Editing a minibinder against a Bdellovibrio YtkA-like domain

A methionine, with its long, flexible, hydrophobic side chain, was the most distinctive residue of this binding site. It sat in a short helical stretch of the target, a YtkA-like domain-containing protein from an unclassified Bdellovibrio, of which the sequence here may be just one domain. The binder was a 69-residue minibinder with two helices joined by a loop. Nobody measured affinity for these designs, and every structure and outcome below is a prediction.

Target sequence: MRYVLVLLMALSFETAFAKKKGKAPEGCDMYFSQQKFCGVVTWTKKPVVVAAPTAKDAAEFDLKLWDLNQGRQLNKPAVLKADQQLVVSLYMPDMGHGSEPVVLKKDDKVPGLYHVTQVLFSMEGAWEIRGRIQQGTKTIDSAAMPFMFK

Starting binder: QVTLSPKLYREMRRESRRLGREYDRKFAELEAAGEATLEAQRALERRYAQRRRRLRAEFYRKARRQQQQ

Co-folded model of the target and the binder:
Amino acid sequence: MRYVLVLLMALSFETAFAKKKGKAPEGCDMYFSQQKFCGVVTWTKKPVVVAAPTAKDAAEFDLKLWDLNQGRQLNKPAVLKADQQLVVSLYMPDMGHGSEPVVLKKDDKVPGLYHVTQVLFSMEGAWEIRGRIQQGTKTIDSAAMPFMFK
Amino acid sequence: QVTLSPKLYREMRRESRRLGREYDRKFAELEAAGEATLEAQRALERRYAQRRRRLRAEFYRKARRQQQQ
């Protein structure tokens, strides 16, 4: 006589439904924890403190997104779905405001690479470089990189 | 350039944070309505960037007047 024994002794009370949000992996300047995308910021035109900054003083950086769903190595470019988009902005927590809109362009050849230009910090102090991933018109993930503009 | 006194800085910060809360509310309204397109977000950002520039200019004008006394 053959019976199916259902052994539910594997009731670890580690709930599979409560995913722990981890800290940003080492080497990630920005971490999109819902998508598990690692953003690496490389300045291509460094921020410069000037008394009356203009568009000519704007900084520029590259943002490279890496997909960590298959491991922590930075070797798989993150690719947004067709209905998803990246938005980058600057925020000054002390003043409770953003800055002028930056310009974001996805690189035509390198997957996961974005060029961010017109990066203007309106005053010295602690800033955040913020990223949001939107699906349609809804924000589904976000990340921030602290940055001291001195 | 003229610097803001601690009192003027605190006043400017207070007004700036009020603008920031207004921006956040308007952005949340766009998202709730399904209207937070890239174009709508950029327009909102530009509108509030203009408001912040005017606010800063006003406080720096106040500081210049006070330092000429």

In the starting model, the binder's first helix gathered around that methionine, the target's M95, and its neighbour D94. The end of this helix, the loop and the start of the second helix met the target's Q85, R132, Q134, T137 and T139. The rest of the second helix ran along the target from H97 to P101. Each mutant carried one edit to the binder and was compared with the best design so far, initially the starting design.

Mutant 1. S16W replaced a small serine in the first helix that lay against the target's M95 and hydrogen-bonded to its backbone. With this edit, the binder's predicted engagement with the target was severely impaired. The tryptophan touched the target's M95 and M123, but the backbone hydrogen bond was gone. The binder's Y9 and M12 both let go of M95, and Y9 traded its bond to the target's D94 for contact with M123. The large ring probably crowded out the side chains that had surrounded the methionine.

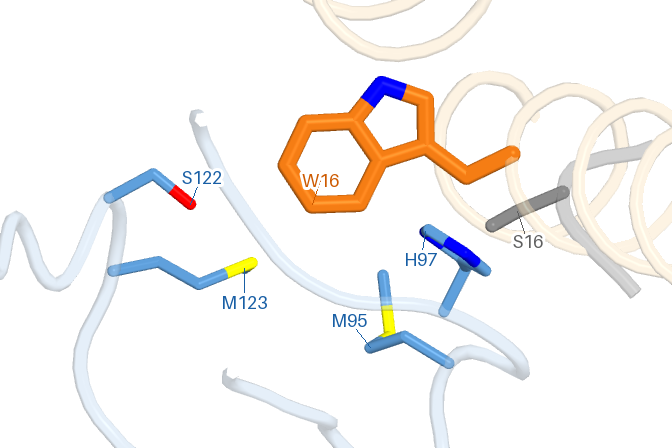
S16W beside the target's M95, H97, S122 and M123, with the old side chain in gray, the new one in orange and target residues in blue. Each close-up shows one of several predicted models, with close polar atoms joined by dashes; only those that persist from model to model count as bonds in the text.

Mutant 2. R13E reversed the charge of a first-helix arginine that formed a salt bridge with the target's D94, hydrogen-bonded to its backbone and rested on M95. This variant was one to drop, since it was predicted to bind far worse. It could not be placed reliably on the target, so there were no new contacts to read. A likely cause was repulsion between the glutamate and D94 where there had been attraction.

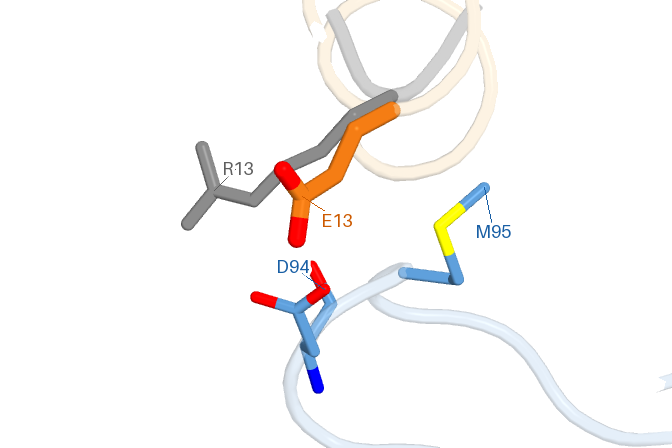
R13E near the target's D94 and M95, with the mutant laid onto the earlier design's pose.

Mutant 3. R17Y changed a first-helix arginine that hydrogen-bonded to the backbone of the target's P93 and D94, lay against M95 and shared a backbone-to-backbone bond with it. When it came to this edit, predicted binding got worse. The tyrosine spread over the target's D94, M95 and G96, but kept only the hydrogen bond to P93. Arginine can donate to several backbone carbonyls at once, and a rigid ring with one hydroxyl was probably a poor substitute.

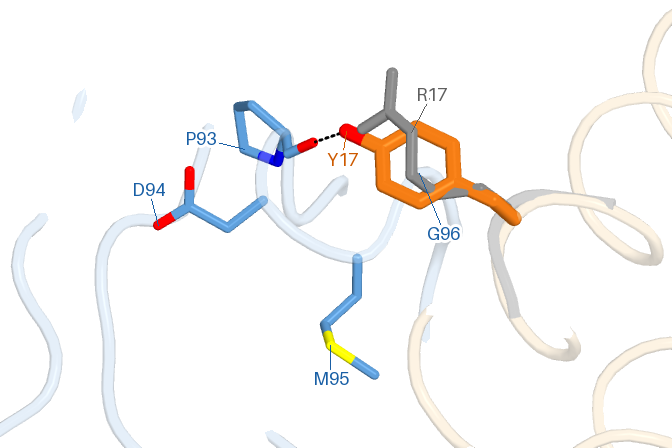
R17Y with the target's P93, D94, M95 and G96.

Mutant 4. F27N put a small amide in place of a first-helix phenylalanine that leaned on the target's R132. The computed result was a loss relative to the best design so far. The asparagine made no lasting contact, and the binder's E31 lost its hydrogen bond to the target's T139. Aromatic rings pair well with arginine, and removing this one may have loosened that end of the interface.

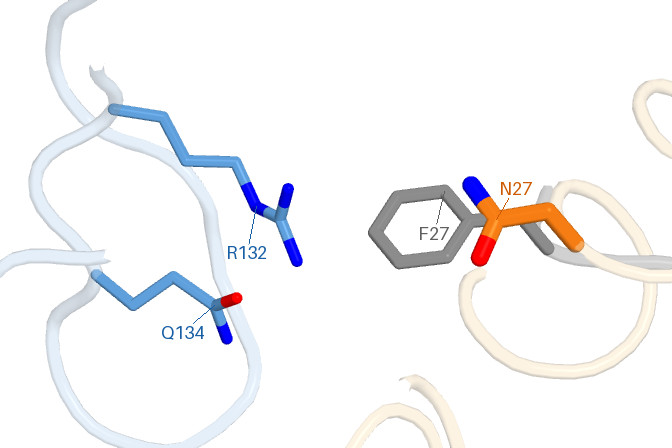
F27N near the target's R132 and Q134.

Mutant 5. A36T enlarged a loop alanine that only grazed the target's Q134 and T137. Once the binder took on this edit, its expected engagement was impaired. The threonine pressed against T137 and hydrogen-bonded to its backbone, and the binder's R42 reached the backbone of the target's V102. However, the binder's E31 lost the target's T139, and its R17 no longer lay against M95. The added bulk may have shifted the binder enough to cost more than the new contacts were worth.

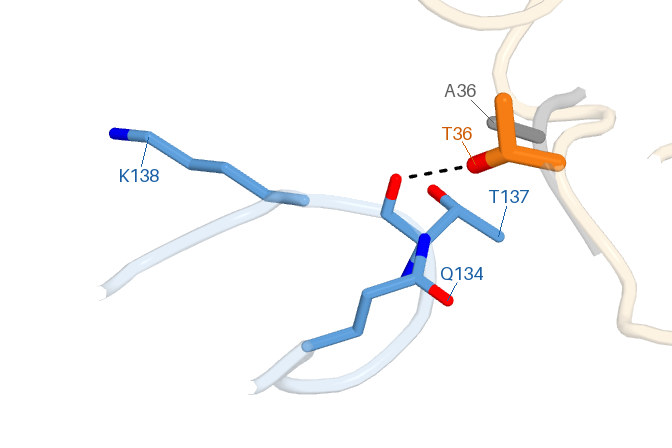
A36T beside the target's Q134, T137 and K138.

Mutant 6. E31K reversed the charge of a glutamate, late in the first helix, that hydrogen-bonded to the target's T139. This variant was dropped, with far worse predicted binding. The modelling settled on no trustworthy arrangement of the complex. Lysine cannot accept a hydrogen bond as glutamate does, and it may also have been unwelcome near the target's positively charged R132 and K138.

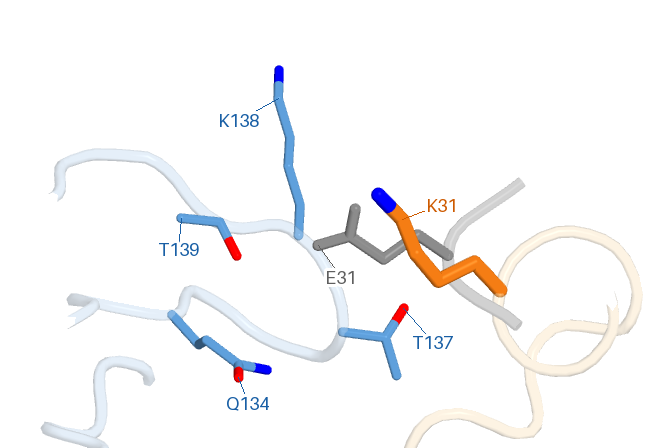
E31K with the target's Q134, T137, K138 and T139.

Mutant 7. R56W introduced a large ring in the second helix, where arginine had only brushed the target's S122 and M123. Here, modelled binding got worse. The tryptophan settled against M123 and the binder's R42 bonded to the backbone of the target's V102, but the binder's R17 lost its packing against M95. Fitting the ring at the edge of the site may have disturbed the grip on that methionine.

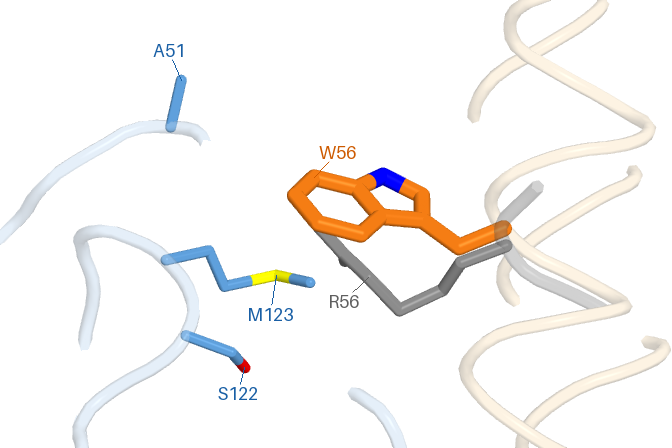
R56W near the target's A51, S122 and M123.

Mutant 8. G34N added a side chain to a loop glycine whose backbone hydrogen-bonded to the target's T137. The predicted result was parity with the best design so far, and the edit was not kept. The asparagine made only slight contact with T137, while the binder's F27 picked up the target's F13 and its R52 bonded to the target's H97. These gains may have offset the lost bond. Asparagine also tolerates some of the backbone angles that glycine adopts in turns.

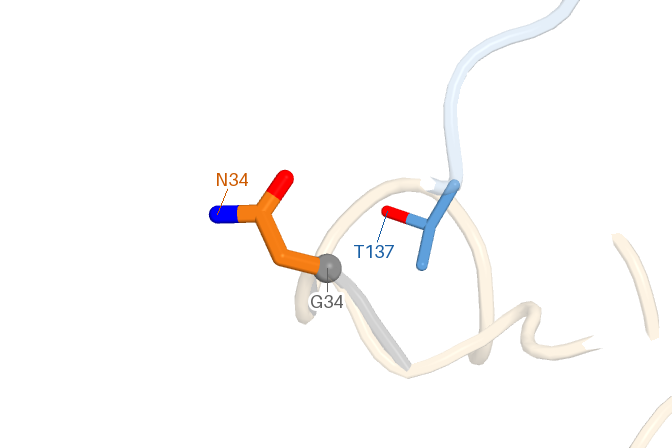
G34N beside the target's T137, with the old binder laid onto the new pose.

Mutant 9. L38Y replaced a leucine at the start of the second helix that rested on the target's Q85. This variant brought no predicted gain or loss, and was set aside. The tyrosine lay on the target's V87 instead, and the binder's R42 bonded to the backbone of V102. Meanwhile, the binder's F27 left the target's R132, and its R17 lost the backbone-to-backbone bond with M95. It looked like a roughly even exchange.

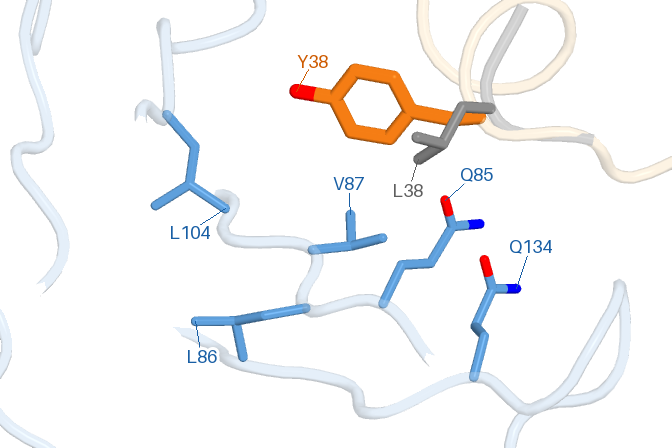
L38Y with the target's Q85, L86, V87, L104 and Q134.

Mutant 10. R46V shortened a second-helix arginine that lay against the target's P101. With this edit, predicted binding got better, so the mutant became the best design so far and V46 was carried forward. The valine only skimmed P101, and the binder's R42 hydrogen-bonded to the backbone of the target's V102. That bond had also appeared in mutants that did not improve, so it could not explain the gain alone. Perhaps a compact hydrophobic group suited the proline ring better than a long, charged one.

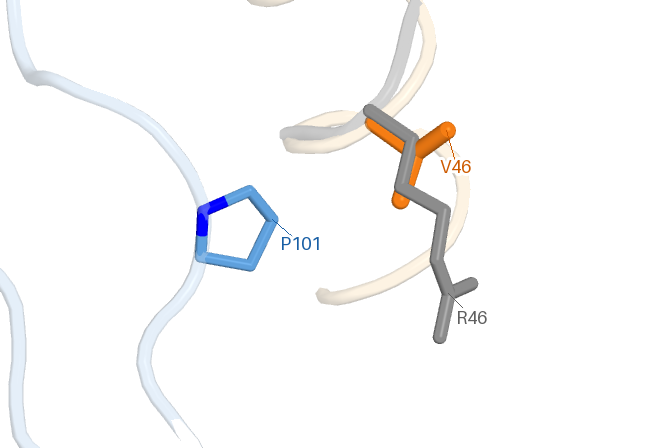
R46V beside the target's P101.

Mutant 11. L38P, made on the design carrying V46, again replaced the leucine resting on the target's Q85. The computed result was a loss relative to the best design so far. The proline still touched Q85, and the binder's R52 gained contact with the target's S99. However, the binder's F27 left the target's R132, and its R56 lost a bond to the backbone of S122 present in the parent design. L38Y had lost the same F27 contact without penalty, so proline's rigid backbone or shorter reach may have mattered more.

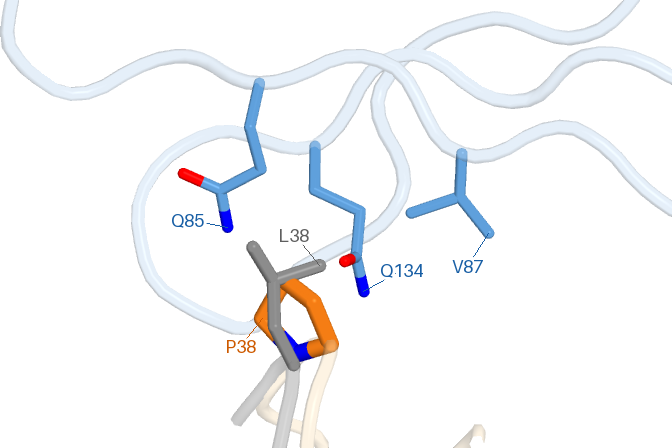
L38P with the target's Q85, V87 and Q134.

Mutant 12. Y9R exchanged a first-helix tyrosine that had hydrogen-bonded to the target's D94 and lain against M95. With arginine here, the binder's predicted engagement was impaired. The new side chain formed no salt bridge with D94 and merely brushed the target's M123, although the binder's S16 gained a bond to the target's H97. Losing the aromatic cover over M95 was the likely cost.

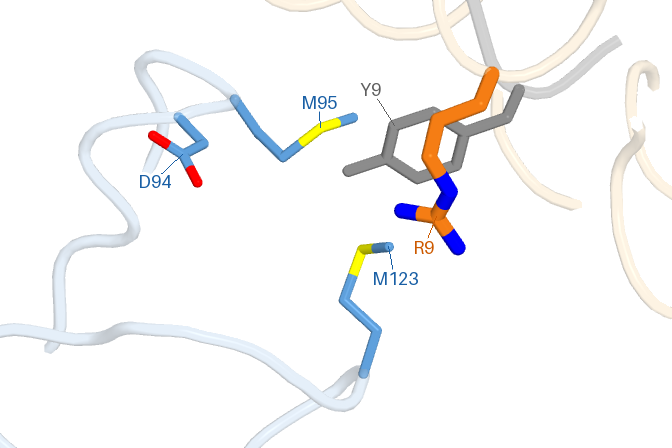
Y9R near the target's D94, M95 and M123.

Mutant 13. A36V placed a branched hydrophobic group at the loop alanine that grazed the target's Q134 and T137. This variant was one to drop, as it was expected to bind far worse. The valine pressed on T137 and the binder's S16 bonded to the target's H97, but the bond between the binder's E31 and the target's T139 disappeared, as with A36T. Valine has much the same shape as threonine, so it may have caused similar crowding without a hydroxyl to compensate.

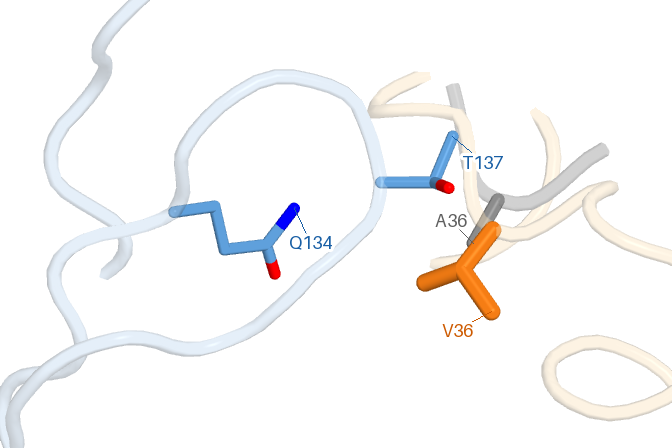
A36V beside the target's Q134 and T137.

Mutant 14. R52W replaced a second-helix arginine that lay over the target's H97 and G98 and hydrogen-bonded to the backbone of G98 and S99. For this edit, modelled binding got better, and the mutant carrying both V46 and W52 became the best design so far. The tryptophan covered H97 and G98 without those hydrogen bonds. The binder's R42 gained contact with the target's P101, while its R56 lost the bond to S122. Glycine leaves the backbone exposed, and that flat surface beside a histidine probably suited a broad ring.

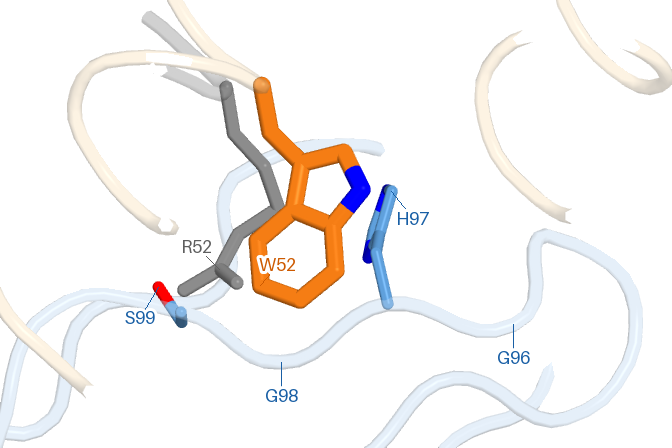
R52W with the target's G96, H97, G98 and S99.

Mutant 15. F27H, made on the design carrying V46 and W52, swapped the phenylalanine leaning on the target's R132 for a smaller, more polar ring. The predicted result was parity with the best design so far, so phenylalanine stayed. The histidine touched R132 only lightly, and no contacts were lost elsewhere. Set beside F27N, this suggested that a ring was useful here even without close packing, though the two edits were made on different designs.

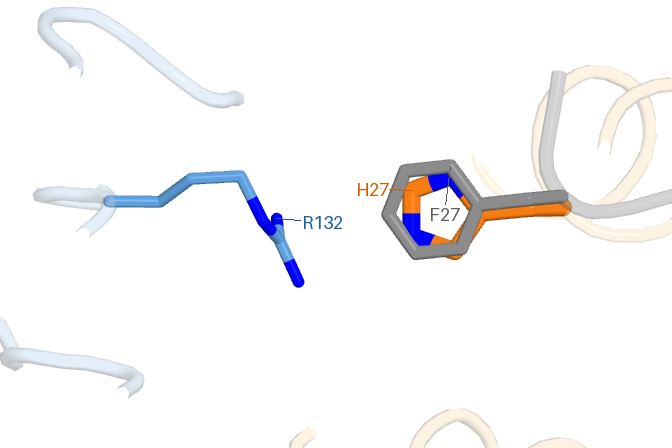
F27H beside the target's R132.

Mutant 16. R56H shortened the second-helix arginine that now only skimmed the target's H97, S122 and M123. With this edit, the binder's expected engagement was preserved, and the edit was not carried forward. The histidine had no persistent contact with the target. This position apparently contributed little, so the earlier penalty for tryptophan more likely came from its bulk than from the missing arginine.

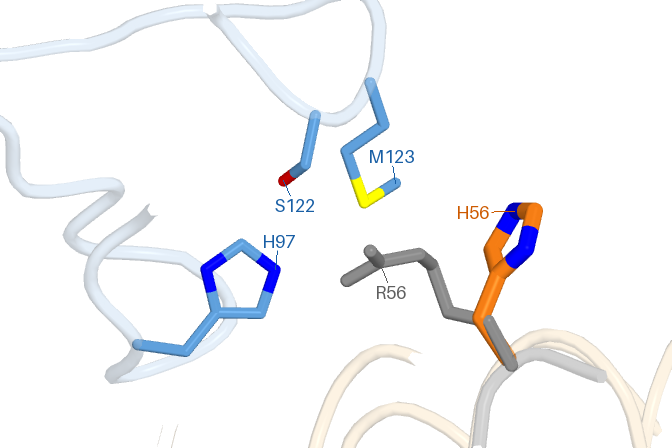
R56H near the target's H97, S122 and M123.

Mutant 17. A36P put a rigid ring at the loop alanine that grazed the target's Q134 and T137. This variant was dropped, because it was predicted to bind worse. The proline lay against T137, and the binder's Q41 lost its hydrogen bond to the target's R132. Threonine, valine and proline had each increased contact with T137 while costing a nearby hydrogen bond, which suggested there was little room for more than alanine.

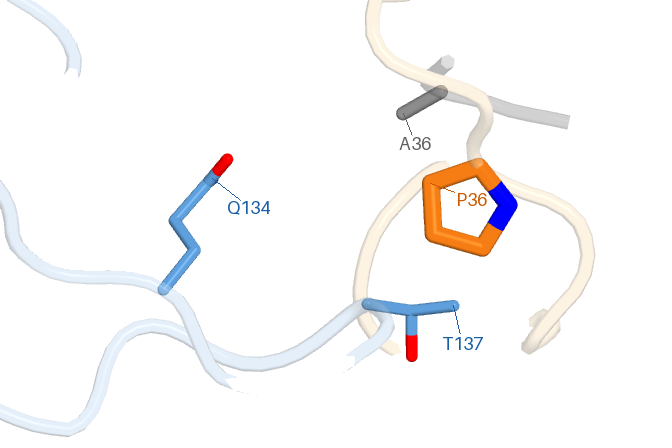
A36P beside the target's Q134 and T137.

The best design overall was mutant 14, which carried R46V and R52W. It was predicted to bind far better than the starting design, and its interface was modelled with confidence.

Final binder: QVTLSPKLYREMRRESRRLGREYDRKFAELEAAGEATLEAQRALEVRYAQRWRRLRAEFYRKARRQQQQ

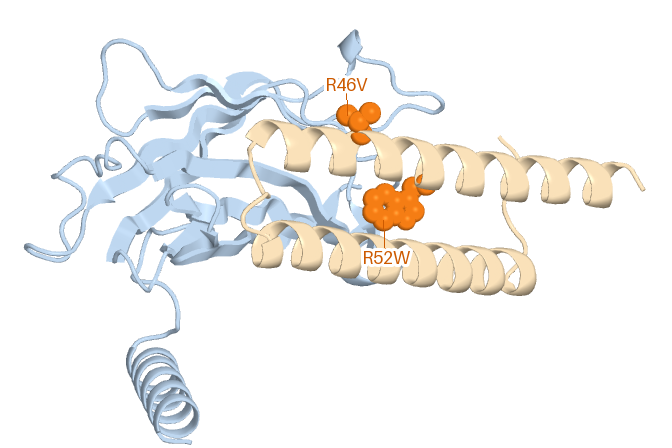
The whole final complex, with the target in pale blue, the binder in pale orange and the side chains that differ from the start as orange spheres.

The predictions favored a binder that surrounded the target's M95 using Y9, M12, R13, S16 and R17. That meant an aromatic side chain at position 9, a small hydrogen-bonding one at 16, and arginines at 13 and 17. The final model no longer showed the bonds from the binder's Y9 and R13 to the target's D94, but both residues still lay against M95, and R13 still touched D94.

Around the binder's loop, the predictions favored a ring at 27 facing the target's R132, glutamate at 31 for T139, and alanine at 36. The binder's Q41, never edited, bonded to the target's R132 and Q134. Along the second helix, they favored a compact hydrophobic residue at 46 against the target's P101 and a broad aromatic at 52 over H97 and G98. The binder's R42 bonded to the backbone of the target's V102 and its R53 paired with E100, though neither was tested.

Positions 34, 38 and 56 tolerated asparagine, tyrosine and histidine respectively, without predicted gain. The edits to avoid were charge reversal at 13 or 31, tryptophan at 16 or 56, larger residues at 36, proline at 38, tyrosine at 17, and loss of the ring at 9 or 27. Extra contact at one position was not enough to improve predicted binding when it came at the expense of the hold on the target's M95 or the hydrogen bonds beside the loop.